The target is the bacterial toxin YhaV.

Target sequence: MQRHGWTLFALPLFLDQLEGLTAAAERARQANPKDWPGNANVKLLPALMTMVLDRIPRDPLAPAFRQGNTLGPAHRHWFRAKFGANRFRLFYRVDSASRIIVYAWVNDRDTLRKAGASSDPYAVFAGVLKRGNPPGDWSSLLAEAQASAARFASAVADPEKPG

Starting minibinder sequence: ETALERGEKVMEKWLGVDDDDDDDDDYFDFDDDDYDDEDIIAMLIYFLIRMAEIVGPNNRTYQFYYEALKQ

Co-folded model of the target and the binder:
């Protein structure tokens, strides 16, 4: 799918997280019909969707999305968007030549931002990258994301408006 | 202030970061999430309007929130 002239893809790792969050928000509404607006997942899902579909595609190379060396010097090409009152980081790759964005990973309530902690989202995601899934090279990463395109579209697209 | 303007303000704060969110030190303050139900409902209405413009009203997430708010 395209937004603001960028083609959007997502890795299976991110899709697991997005699908899990969607299901959790739905369960919260079912379990608590009166108190559901206070649920953290109900509040988080709209913010994540807005970041993915609108805020990041408006300017995915913005200086505010650059993390520098926080993941370590081998990972300077990863971008991240901060949101949720500093609670969350959404990590992605971007290729300007092809105008492609690939969403990779987002932290949750168990991995909130706390510098120096092993549960910190930068520490956790750096560990994920060190283990080699997702792959580090752009062409392998993009191939995995492209293979998941139908799954990503199912999560975020309007089925009545293919494209 | 309209309900839509309130919803936009809540969403923008929820998407934003505070000045003290430097990478170098701070314990995450769980208590900063002190929005009441009216603020969250306003934010969800704003989200629905934006989602309909961006992807269309038959999106799964749009339909979920639309039906939840209708009840």
């Amino acid at each position: 799918m395209q937004r603001h002239g960028w083609t959007l893809f997502a890795l299976p790792l991110f899709l697991d997280q997005l699908e899990g969050l969607t299901a959790a928000a739905e369960r919260a509404r079912q379990a608590n019909p009166k108190d559901w607006p206070g649920n953290a997942n109900v509040k988080l899902l709209p913010a994540l969707m807005t970041m993915v579909l609108d805020r990041i595609p408006r300017d995915p190379l913005a200086p505010a999305f650059r993390q520098g060396n926080t993941l370590g010097p081998a990972h300077r090409h990863w971008f991240r968007a901060k949101f949720g009152a500093n609670r969350f980081r959404l990590f992605y790759r971007v290729d300007s030549a092809s105008r492609i964005i690939v969403y990779a990973w987002v932290n949750d309530r168990d991995t909130l931002r706390k510098a120096g902690a092993s549960s910190d989202p930068y520490a956790v995601f750096a560990g994920v990258l060190k283990r080699g899934n997702p792959p580090g090279d752009w062409s392998s990463l993009l191939a995995e994301a492209q293979a998941s395109a139908a799954r990503f579209a199912s999560a975020v697209a309007d089925p009545e408006k293919p494209g | 202030e309209t309900a839509l303007e309130r919803g936009e303000k809540v969403m923008e704060k929820w998407l934003g970061v505070d000045d003290d969110d430097d990478d170098d030190d701070d314990y995450f303050d769980f208590d900063d999430d002190d929005y009441d139900d009216e603020d969250i409902i306003a934010m969800l209405i704003y989200f629905l309007i934006r989602m309909a413009e961006i992807v269309g009203p038959n999106n799964r997430t749009y339909q979920f929130y639309y039906e939840a708010l209708k009840q």

All structures and changes in binding described here are computed predictions, and none has been confirmed by measurement.

With I40T, the first trial, the binder is predicted to hold the target less avidly. I40, in the binder's second helix, rests against target P37 and K43. Threonine keeps both neighbors and adds a hydrogen bond to the P37 backbone, but this apparently does not repay the loss of nonpolar surface. The starting design remains the baseline.

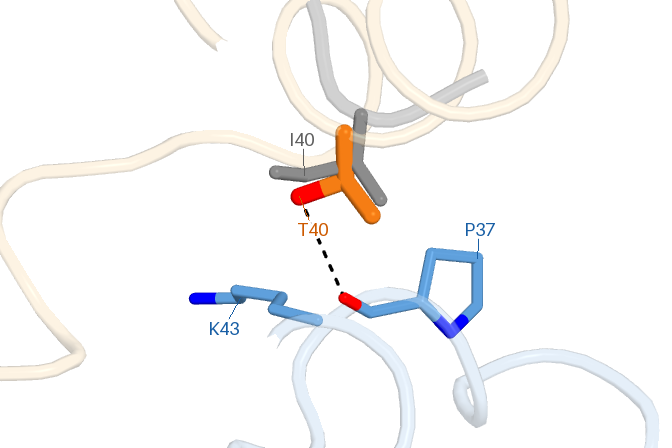
I40T beside target P37 and K43, with the old side chain in gray, the new one in orange and target residues in blue. Throughout, dashed lines are the polar contacts of just the one model drawn; the description keeps to bonds found in a majority of the models.

If the binder undergoes D32M, the complex is expected to form about as readily. The loop aspartate only grazes target R87, whereas methionine lies against target K43. The new contact brings no clear benefit, and the edit is dropped.

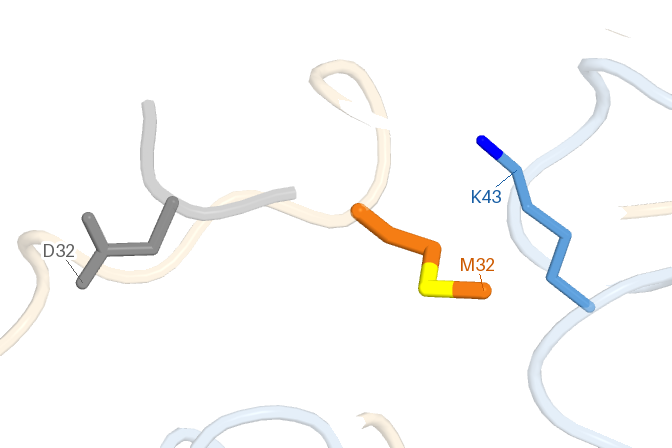
D32M near target K43, with the old binder laid onto the new pose.

F47L is computed to be roughly neutral for binding. In the second helix, phenylalanine covers target P46 and M49, while leucine keeps only P46. The ring's reach to M49 thus seems dispensable, though the baseline retains it.

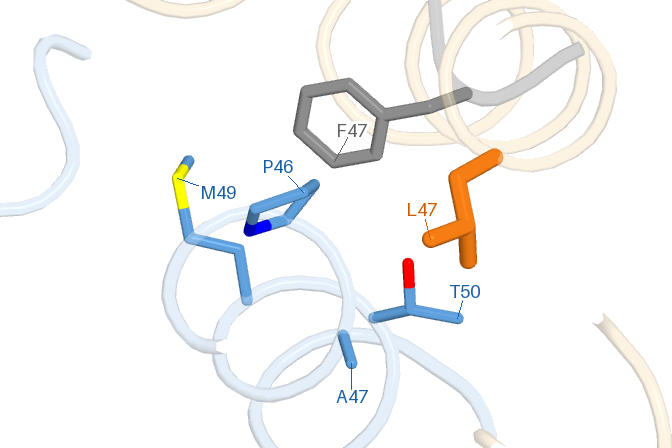
F47L with target P46, A47, M49 and T50.

With A68D, the modelled binder grips the target less tightly. A68, in the third helix, sits against target R29 and W36. Aspartate keeps both contacts and forms a salt bridge with R29. The cost of drawing a carboxylate out of water beside tryptophan may outweigh that pairing, and alanine stays.

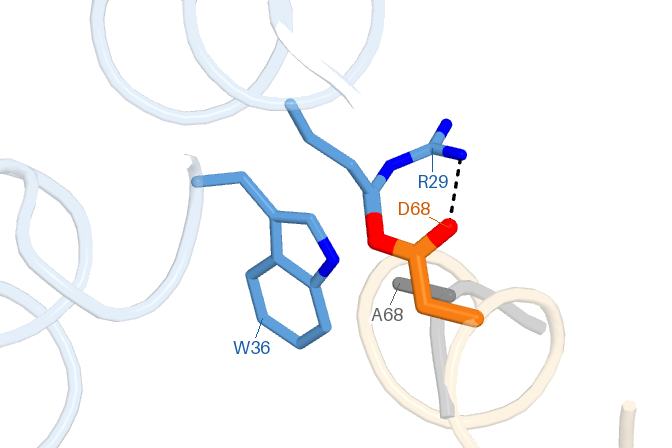
A68D with target R29 and W36.

If the binder takes A68W instead, the complex is predicted to form far less readily. No reliable bound arrangement emerges, so new contacts cannot be assigned. Plausibly, the space alanine occupies beside target R29 and W36 cannot hold an indole ring. The edit is discarded.

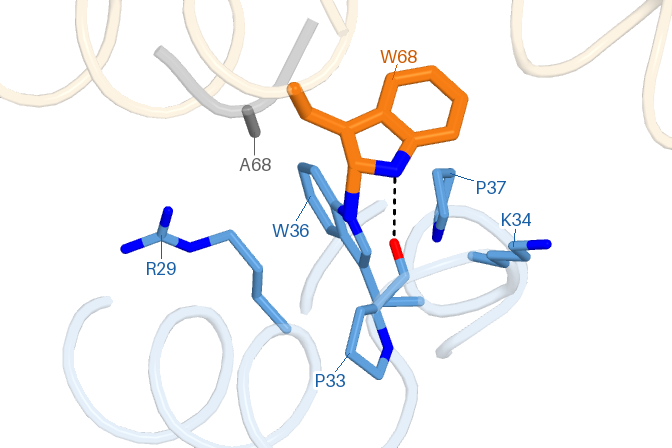
A68W with target R29, P33, K34, W36 and P37.

W14M is favorable for predicted binding. Tryptophan in the first helix touches target K43, G84 and R87 and hydrogen-bonds to the K43 backbone, while its own backbone bonds to target G84 and A85. Methionine retains only the packing against K43 and the backbone bond to G84. These losses do not explain the gain, although a flexible side chain may fit with less strain. W14M enters the baseline.

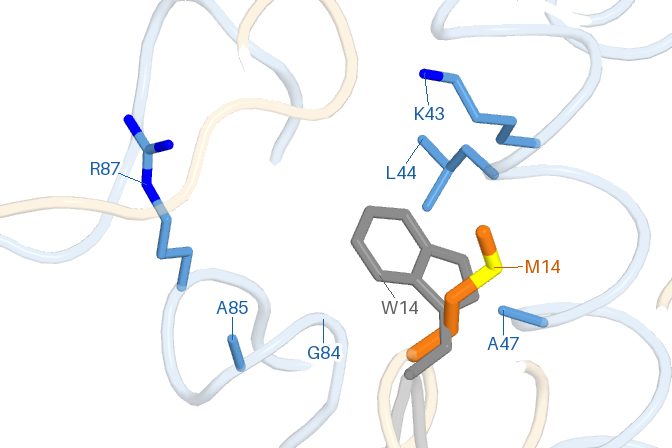
W14M with target K43, L44, A47, G84, A85 and R87.

With D22E, the binder is expected to bind much as before. The loop aspartate only brushes target N86, and glutamate, which keeps the charge, finds no lasting partner. The baseline is unchanged.

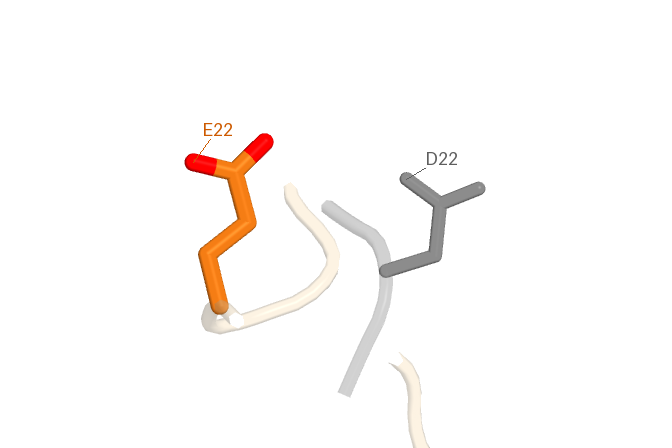
D22E, with the old binder laid onto the new pose and no target residue near enough to draw.

If the binder undergoes P57T, the complex is computed to form more readily. Proline, in the loop between the second and third helices, makes no persistent target contact. Threonine bonds through its backbone to target D158, as binder N58 now does too, and binder V55 settles against target V156. Replacing proline frees a backbone NH and relaxes the loop's geometry, which may matter more than the threonine side chain. P57T joins W14M in the baseline.

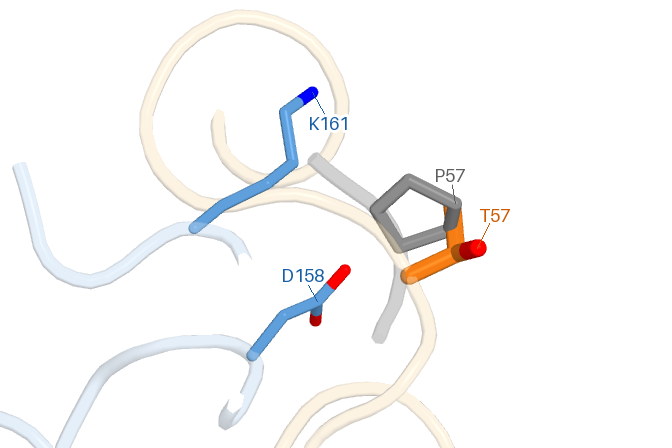
P57T with target D158 and K161.

D37N has essentially no predicted effect on binding. Aspartate and asparagine both lean on target P37 from the second helix, suggesting that this contact needs no charge. The edit is not kept.

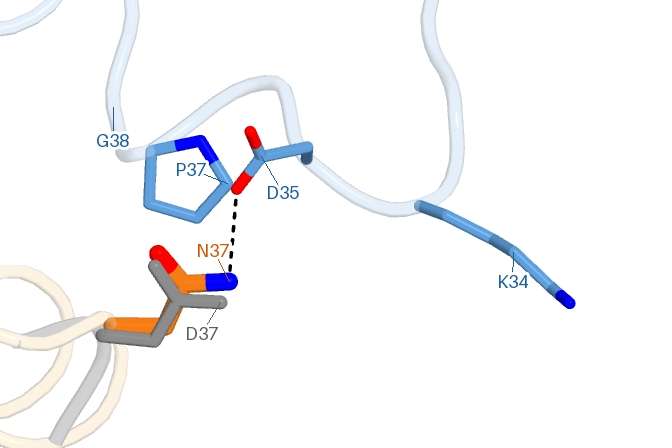
D37N with target K34, D35, P37 and G38.

With F64D, the binder is predicted to bind far less avidly. The third-helix phenylalanine lies across target A25, E26 and R29. Aspartate forms a salt bridge with R29, but gives up that packing and brings negative charge close to E26, and the binder shifts on the target. Lost surface and repulsion probably both contribute. Phenylalanine stays.

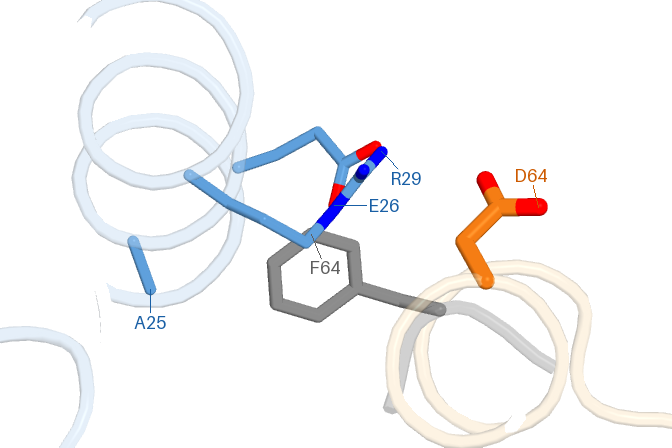
F64D with target A25, E26 and R29.

If the binder takes T61I, the modelled complex forms about as readily. In the baseline, this third-helix threonine touches target M49, and isoleucine reaches target L45 as well. The nonpolar patch appears to accept either branched side chain, and threonine is retained.

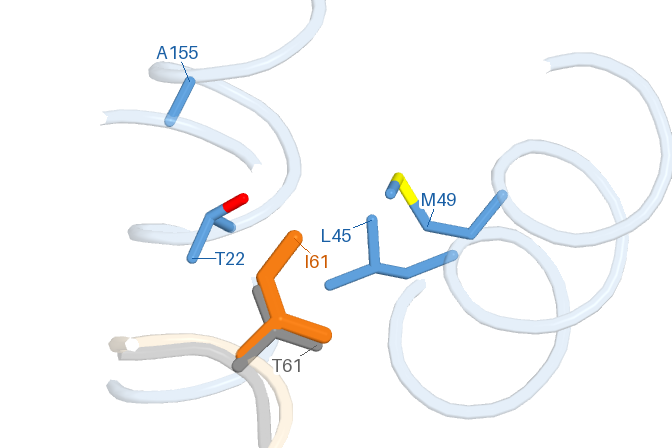
T61I with target T22, L45, M49 and A155.

L69G is strongly unfavorable for computed binding. Leucine near the end of the third helix lies against target W36, which glycine scarcely reaches. The edit probably uncovers the ring and may also loosen the helix. Farther away, binder V55 loses its contacts with target V156 and D158. The baseline keeps leucine.

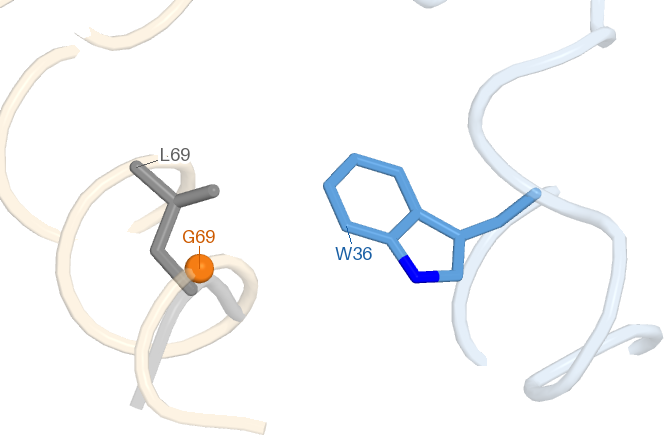
L69G with target W36.

With D22S, the binder is expected to hold the target about as well as before. The loop residue's glancing contact with target K82 becomes a hydrogen bond from its backbone. An added bond in a presumably mobile loop may be worth little, and the edit is set aside.

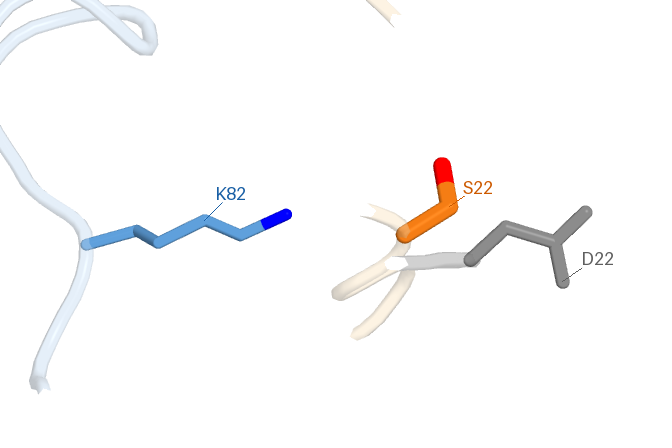
D22S with target K82.

If the binder undergoes V55Y, the complex is predicted to form much less readily. Valine at the end of the second helix fits against target V156 and A157 and shares a backbone hydrogen bond with target D158. Tyrosine keeps the packing and adds target R3, but both it and binder T57 lose their backbone bonds to D158. The larger ring seems to push the two backbones apart, and valine stays.

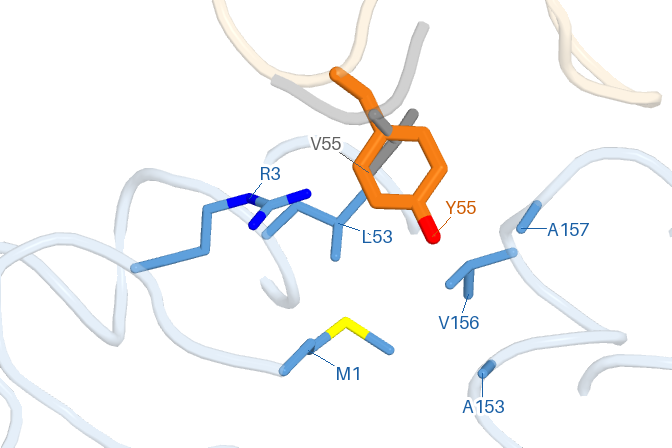
V55Y with target M1, R3, L53, A153, V156 and A157.

E12R is computed to favor binding. The first-helix glutamate forms a salt bridge with target R55, whereas arginine has no stable target partner. R55 instead gains a hydrogen bond to the backbone of binder L15 and a contact with binder V17, while binder D21 meets target A64. The benefit may therefore come indirectly, from rearrangement of the adjoining loop. E12R is added to the baseline.

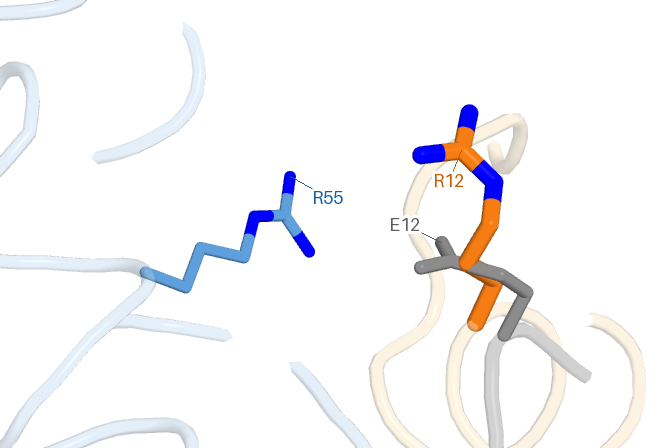
E12R with target R55.

With D37N, now tried on this baseline, predicted binding again stays about the same. Either side chain rests on target P37, further suggesting that charge matters little here. The edit is not adopted.

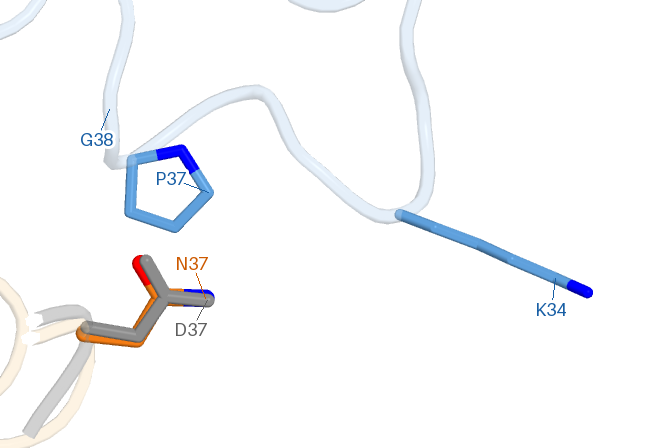
D37N with target K34, P37 and G38.

The best design overall carries E12R+W14M+P57T and is predicted to bind far better than the starting design.

Final sequence: ETALERGEKVMRKMLGVDDDDDDDDDYFDFDDDDYDDEDIIAMLIYFLIRMAEIVGTNNRTYQFYYEALKQ

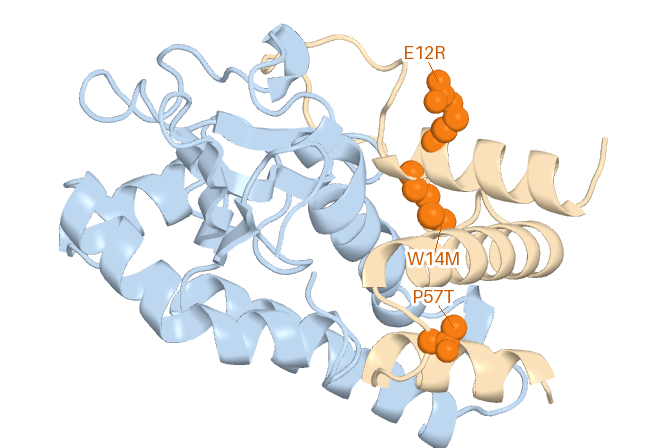
The whole final complex, with the target in pale blue, the binder in pale orange and the side chains changed by E12R+W14M+P57T as orange spheres.

The predictions favor a binder whose helices present closely fitted nonpolar side chains to YhaV. The third helix is especially sensitive where it meets target A25, E26, R29 and W36. It does best with a broad hydrophobic residue such as F64, a small one such as A68 and an aliphatic one such as L69. In the second helix, binder I40 is preferred to threonine against target P37 and K43, while in the first, binder M14 is preferred to tryptophan. Binder M11, L15, M43, L44 and Y65 also cover the target surface around P46 and A47, though their roles are untested.

Along target V156 to D158, the models favor backbone pairing, supported by a compact valine at binder position 55 and threonine rather than proline at 57. At binder position 12, arginine is preferred to glutamate even at the cost of a salt bridge. Binder positions 22, 32, 37, 47 and 61 tolerate the replacements tried without clear gain. The changes to avoid in the binder are added bulk at 55 or 68, removal of the side chain at 69, and trading nonpolar fit at 40, 64 or 68 for a hydrogen bond or salt bridge.